Scientist: The target is a DUF1508 domain-containing protein from Oceanospirillales, possibly just one domain of it: MPFTFEISPAEQGLQHFRLLDGQGNTLILGGEYETKELTESVIQKVRVGSMMSQFIAKCATPDGGMFFVIKDESGTVLAKSELFENEMDFNNTLHKVRESACIAQISYS

The starting binder is a nanobody: QVQLVESGGGLVQAGGSLRLSCAASGFGDRILRMAWYRQAPGKEREWVAAIRVSDGSTKYADSVKGRFTISRDNAKNTVYLQMNSLKPEDTAVYYCYVMTFRDYWGQGTQVTVSA

The predicted pose of the binder on its target:
């Protein structure tokens, strides 16, 4: 199964997206947006940003967990990855996201 | 609405135990991590314990290892902190923290440990 951006309802009539791998695991979480169209436009920025290292930042939690974010040109965080406990899993997932997010199709649930 | 509600704080003698709870509602299945932080008067907020939601793995600050246990009730989206062998140095406001796309903090619950 290919990687997929899933748009789904959130609370209060908002929309939310996730990037799923072929097994249905969440790799990236998006925020909440007023419409599907706005959500789709953010996904397009995430596709572009995933290919450009200057829009990707590695972050850490105080307990040593790590995750990455994808930002737009203004520095606004558009998406946050799931949490990793070791560098190998972090690097492997980041590599896959950078290769696959740009071509991942959108599904609606 | 997303909401975090801590409970279980109070006054206890040194050597005693308390169990804190944090009920998380409105998050659905989007939680990545749940954790406890604490802030003593005049000090910066510090991390205490964390649980990763995907696999249930736990981590602890060195100052609480062996005395505190974090656990989670998946059915209720509730996280607990069992605090044993309490010391006066554990006196602080304890905050629940939930990590999703955004960071969410509870209002805090006071724990006071008397000598």

With each chain numbered sequentially, how does it sit?

Colleague: All structures and binding effects here are computed, not measured in a laboratory. In CDR1, D29 pairs with target R18, R30 touches target H16, and R33 forms salt bridges with target D63 and E85. CDR2's R52 and K59 also reach E85. In CDR3, M99 lies against target F67, K80 and L83, while F101 covers target L29 to G31 and V77 to A79. Framework residues Y37 and W47 meet target P62.

Scientist: Is R33→V expected to increase affinity?

Colleague: No, a large decrease is expected. Arginine rests on target T61 and L83 while pairing with D63 and E85. Valine has neither the reach nor the charge, which probably explains the loss, though the variant has no reliable pose to inspect.

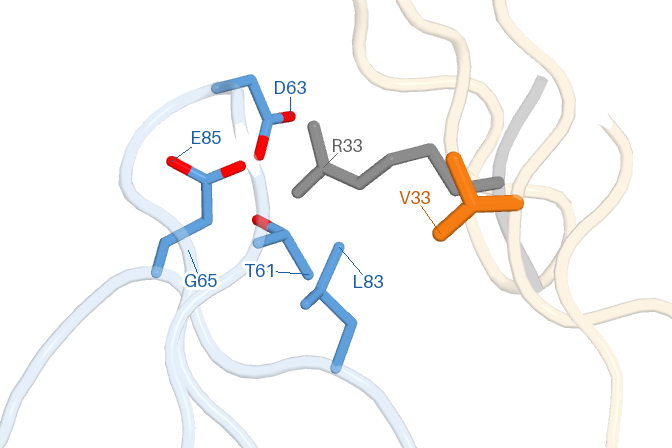
R33→V near target T61, D63, L83 and E85, with the old side chain gray, the new one orange and the target's residues blue. Here and below, any dashes link polar atoms that lie close in one sampled model; a bond that most other predictions lack is treated as absent in the text.

Scientist: Is the R52→N variant a stronger binder?

Colleague: Yes, it's predicted to be stronger, and it becomes the baseline. Arginine's salt bridge to target E85 and its contacts with L83 give way to a hydrogen bond with E85. CDR3 also loses bonds to target K80, so the contacts don't explain the gain.

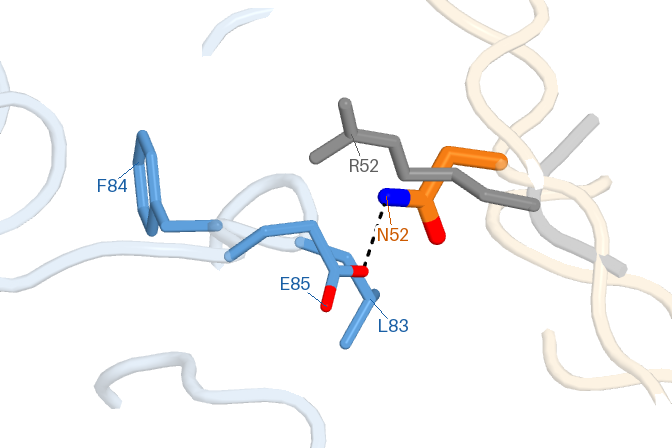
R52→N beside target L83, F84 and E85.

Scientist: How does R33→D change binding?

Colleague: It sharply erodes predicted binding. Aspartate still touches target L83, but the salt bridges to D63 and E85 vanish, and a negative charge now sits near D63. Attraction has presumably become repulsion, and CDR3 regaining its bonds to target K80 doesn't compensate.

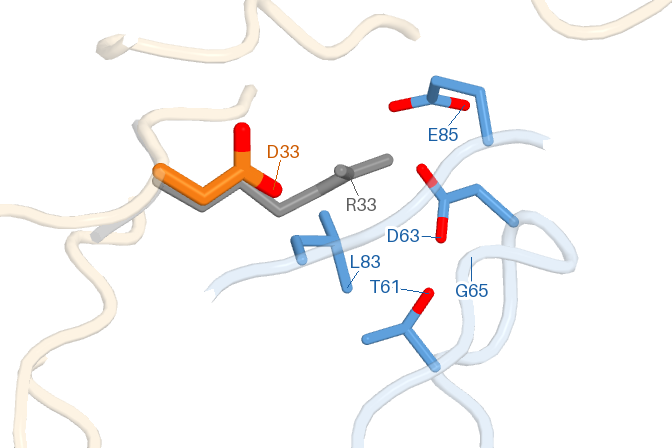
R33→D with target T61, D63, L83 and E85.

Scientist: Is R30→K tolerated without loss of affinity?

Colleague: No, much of the predicted affinity is lost. Arginine lies against target H16 and pairs with E32, whereas lysine turns toward T26 and E82. Binder D29 also loses its salt bridge to target R18 and ends up near the acidic E32. The charge is kept, so arginine's longer, flatter side chain may be what positions this loop.

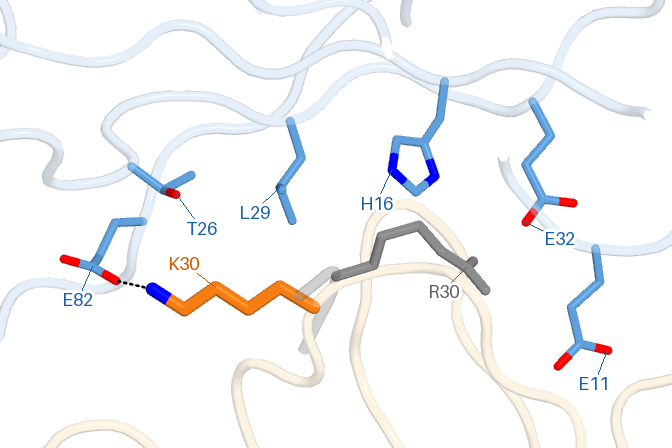
R30→K among target H16, T26, L29, E32 and E82.

Scientist: Should D55→G raise affinity?

Colleague: Yes, an increase is expected, and the mutation joins the baseline. Neither residue makes lasting contact with the target. Removing a negative charge might help on this acidic surface, or glycine might ease the CDR2 turn, but the contacts can't say.

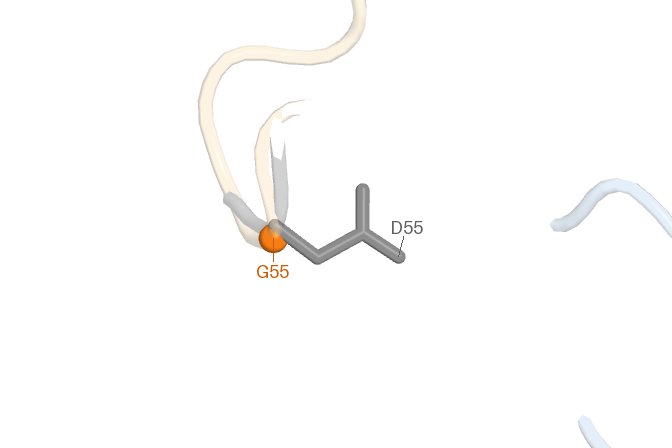
D55→G, with no target residue close enough to draw.

Scientist: Does R30→K/R33→E/F101→R make a stronger binder?

Colleague: No, it's predicted to be far weaker, with no dependable pose. The step repeats the costly lysine, puts an acid where R33 pairs with target D63 and E85, and replaces the ring lying over target V77 to A79 with a charged chain. Any of these could contribute.

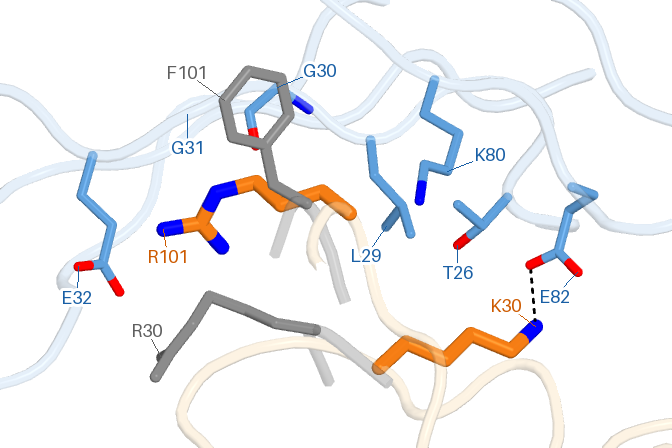
The F101→R and R30→K mutations with target L29, G30, G31, E32, K80 and E82.

Scientist: What does D29→N do to binding?

Colleague: It leaves predicted binding about as is, so the baseline stays. Asparagine still touches target R18. It gives up the salt bridge there but also removes a like charge near target E6, and those effects may cancel.

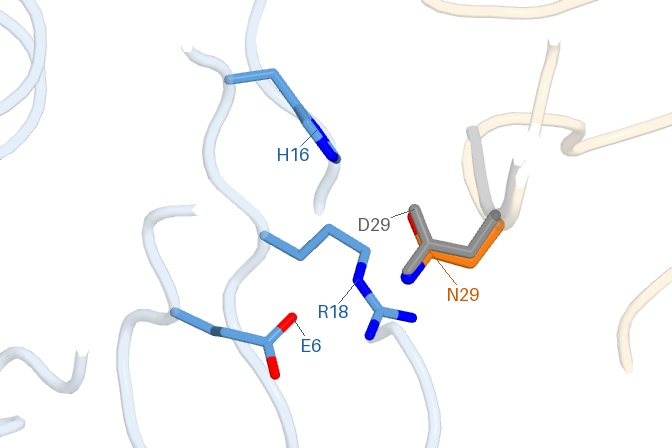
D29→N near target E6, H16 and R18.

Scientist: Can the binder take M99→L without losing affinity?

Colleague: No, predicted affinity falls. Methionine touches both target F67 and L83, while leucine keeps only L83. Both are hydrophobic, so the longer, unbranched chain probably matters for reaching F67.

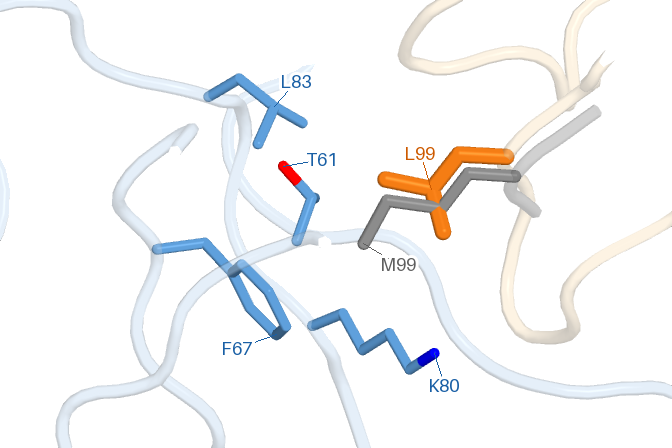
M99→L with target T61, F67, K80 and L83.

Scientist: Is N52→T/M99→L/T100→S expected to improve affinity?

Colleague: No, a large drop is expected. Leucine again misses target F67, and threonine keeps the hydrogen bond to E85 but leaves L83. Serine gains a backbone bond to target K80, while binder S54 loses its bond to E82. The drop exceeds that of M99→L alone, but I can't divide the extra cost between the other mutations.

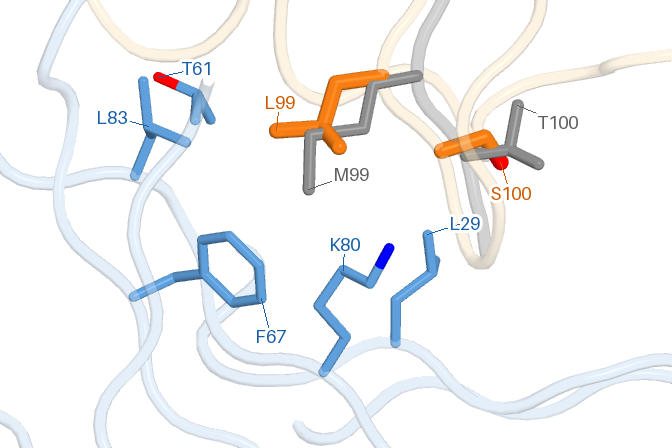
The M99→L and T100→S mutations near target L29, F67, K80 and L83.

Scientist: Is the D103→N variant any stronger?

Colleague: No, it's predicted to bind about as well, and it isn't carried forward. Either side chain only grazes target K80, so the charge seems to contribute little in this baseline.

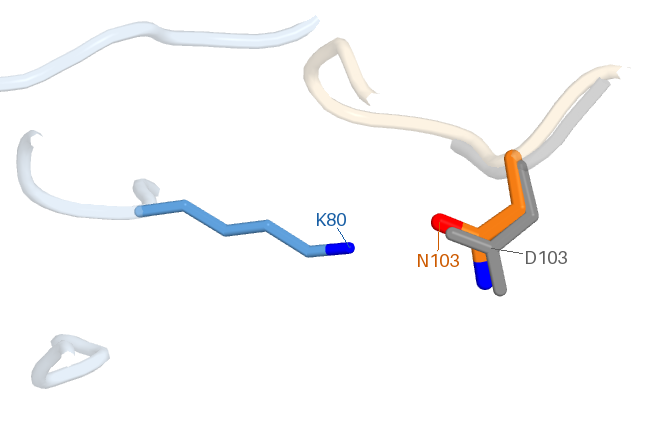
D103→N beside target K80.

Scientist: Briefly, how does N52→R/R102→Y affect binding?

Colleague: It boosts predicted binding, and both mutations enter the baseline. The restored R52 pairs with target E82 and E85 and bonds to the L83 backbone. Where R102 only brushed target K80, tyrosine lies against G31 and E32 and hydrogen-bonds to the E32 backbone. Since asparagine beat arginine earlier, the tyrosine is a tempting explanation, but neither is isolated here.

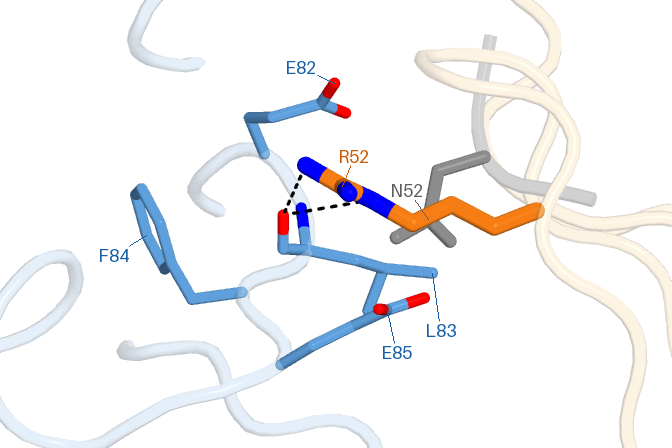
The N52→R mutation with target E82, L83, F84 and E85.

Scientist: Is L32→N/R33→P/A50→V tolerated?

Colleague: No, the predicted loss is large. Binder L32 nestles among target L29, K80, E82 and L83, and R33 pairs with D63. Neither replacement keeps a steady hold on the target, while valine touches D63 as alanine does. Losing R33 could be enough, judging by earlier steps, so the separate cost of L32→N is unknown.

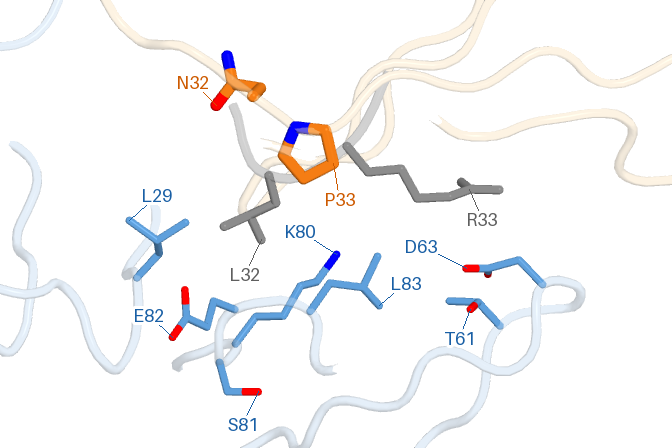
The L32→N and R33→P mutations among target L29, T61, D63, K80, E82 and L83.

Scientist: Would you expect G28→A/D29→N/K59→H to increase affinity?

Colleague: Yes, an increase is expected, and this is the new baseline. Alanine adds contact with target A10, asparagine trades the R18 salt bridge for a hydrogen bond to E32, and histidine rests on D63 as lysine does. Binder R30 shifts from target H16 toward T26 and E82. D29→N alone was neutral on an earlier baseline, so the gain may come from the other mutations or from the combination.

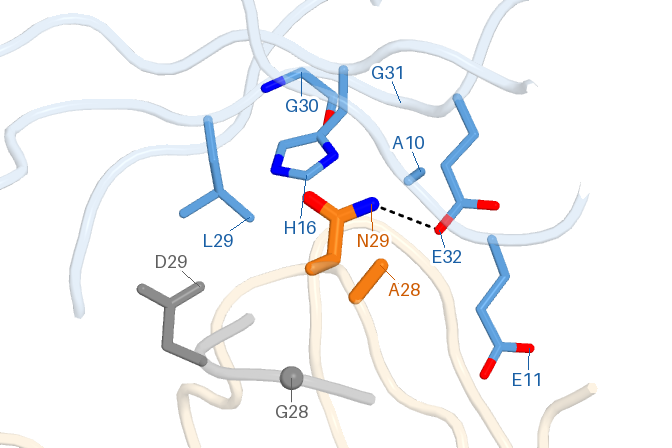
The D29→N and G28→A mutations near target A10, E11, H16 and E32, with the old binder laid onto the new pose.

Scientist: Does R52→M/S57→I/F101→V bind more strongly?

Colleague: No, it's modelled as weaker. Methionine loses arginine's salt bridges to target D63 and E85, and isoleucine touches E85 without serine's hydrogen bond. Valine keeps the backbone bond to target K80 but no longer covers L29, G31, V77 or L78. Polar bonds and packing shrink together, so no single mutation takes the blame.

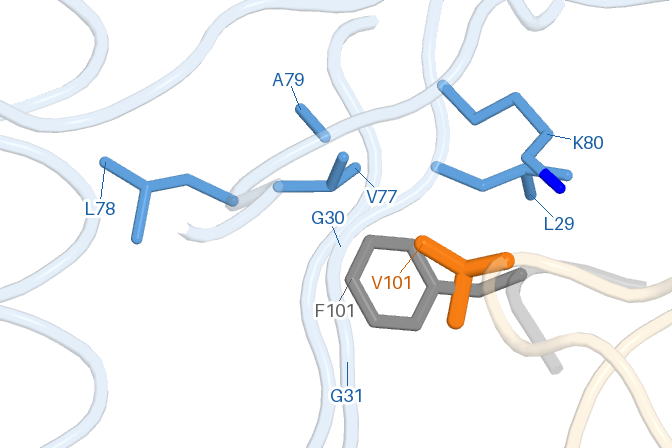
The F101→V mutation with target L29 to G31 and V77 to K80.

Scientist: How does Y102→F alter binding?

Colleague: Predicted binding stays much the same, and the baseline keeps tyrosine. Phenylalanine still lies against target G31 and E32 but lacks the hydrogen bond to the E32 backbone. That suggests the hydroxyl is dispensable.

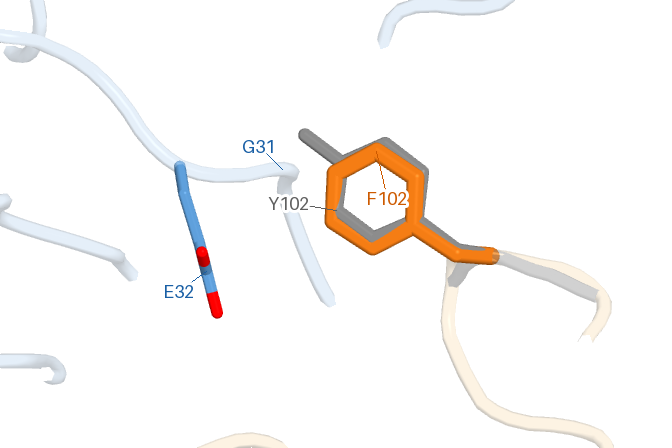
Y102→F beside target G31 and E32.

Scientist: Does affinity survive N29→F/S54→R?

Colleague: Yes, predicted affinity is about unchanged, and the baseline stands. Phenylalanine swaps the hydrogen bond to target E32 for packing on H16 and E32. Arginine reaches target F84, where serine only skims E82. These sites seem to have room for bulk, with no net benefit from this pair.

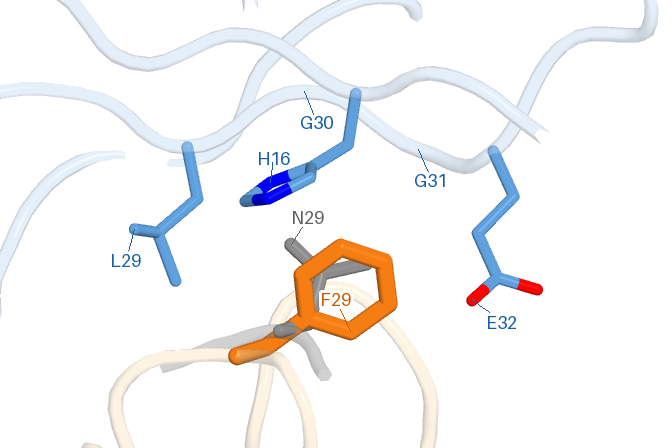
The N29→F mutation near target H16, L29 and E32.

Scientist: Is R52→P expected to raise affinity?

Colleague: No, a decrease is expected. Arginine bridges target D63 and E85 and lies along G65 and L83, whereas proline hardly reaches E85. Binder S57 and H59 form new bonds to E85 without making up the difference. Since asparagine also works here, the cause may be lost polar contact or a constrained backbone, more than charge alone.

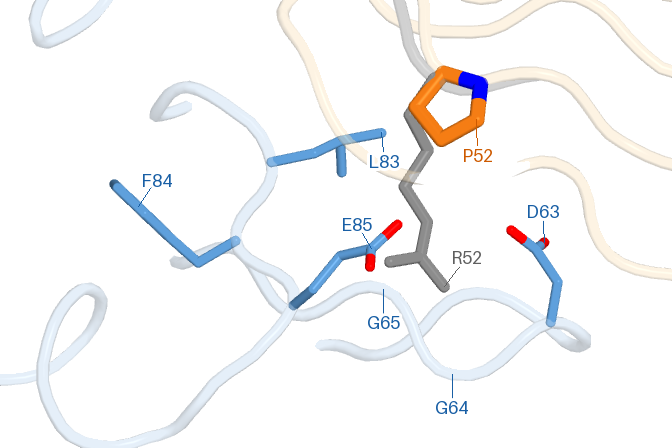
R52→P with target D63, G65, L83 and E85.

Scientist: Is the H59→I/F101→P variant a stronger binder?

Colleague: No, it's predicted to be much weaker, and no trustworthy pose emerges. Isoleucine replaces the histidine resting on target D63. Proline removes both F101's aromatic ring and the backbone NH available for bonding to target K80. That is a plausible cause, though the isoleucine may contribute too.

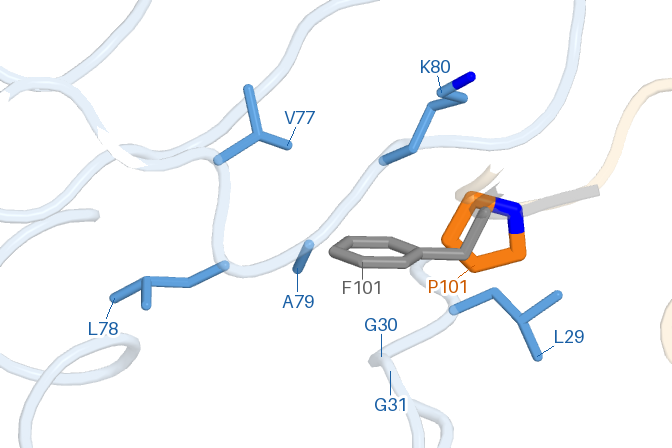
The F101→P mutation with target L29 to G31 and V77 to K80.

Scientist: Which design comes out best overall?

Colleague: The one carrying G28→A/D29→N/D55→G/K59→H/R102→Y, with position 52 back at arginine. It's predicted to bind far better than the start, with a confidently modelled interface: QVQLVESGGGLVQAGGSLRLSCAASGFANRILRMAWYRQAPGKEREWVAAIRVSGGSTHYADSVKGRFTISRDNAKNTVYLQMNSLKPEDTAVYYCYVMTFYDYWGQGTQVTVSA

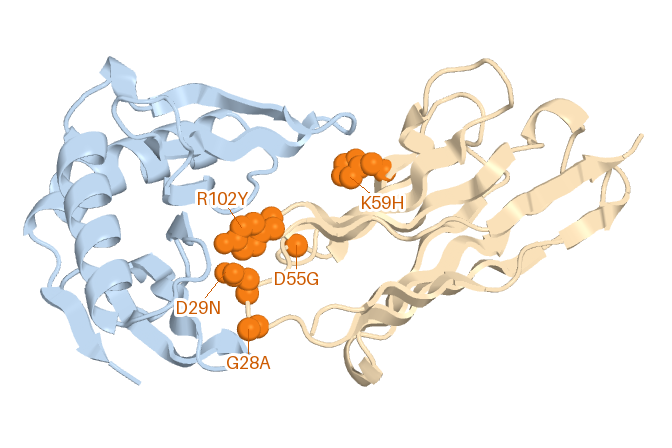
The whole final complex, with the target pale blue, the binder pale orange and side chains that differ from the start as orange spheres.

Scientist: So what does this target want from a binder?

Colleague: The predictions favor arginine at binder position 33, facing the acidic patch around target D63 and E85, and arginine over lysine at 30. Position 52 does well with a hydrogen-bond donor that reaches E85, either arginine or asparagine depending on context. At 99, methionine's reach to target F67 is preferred over leucine.

They also favor keeping L32 against target L29 and L83, and F101 over V77 to A79 with its backbone bonded to K80, although those positions change only in combined steps. Either aromatic ring suits 102, against target G31 and E32. Glycine beats aspartate at 55, while 29 and 103 appear forgiving. The choices to avoid are short or acidic side chains at 33, proline at 52 and probably at 33 and 101, and swaps that look conservative but lose the shape of R30 or M99.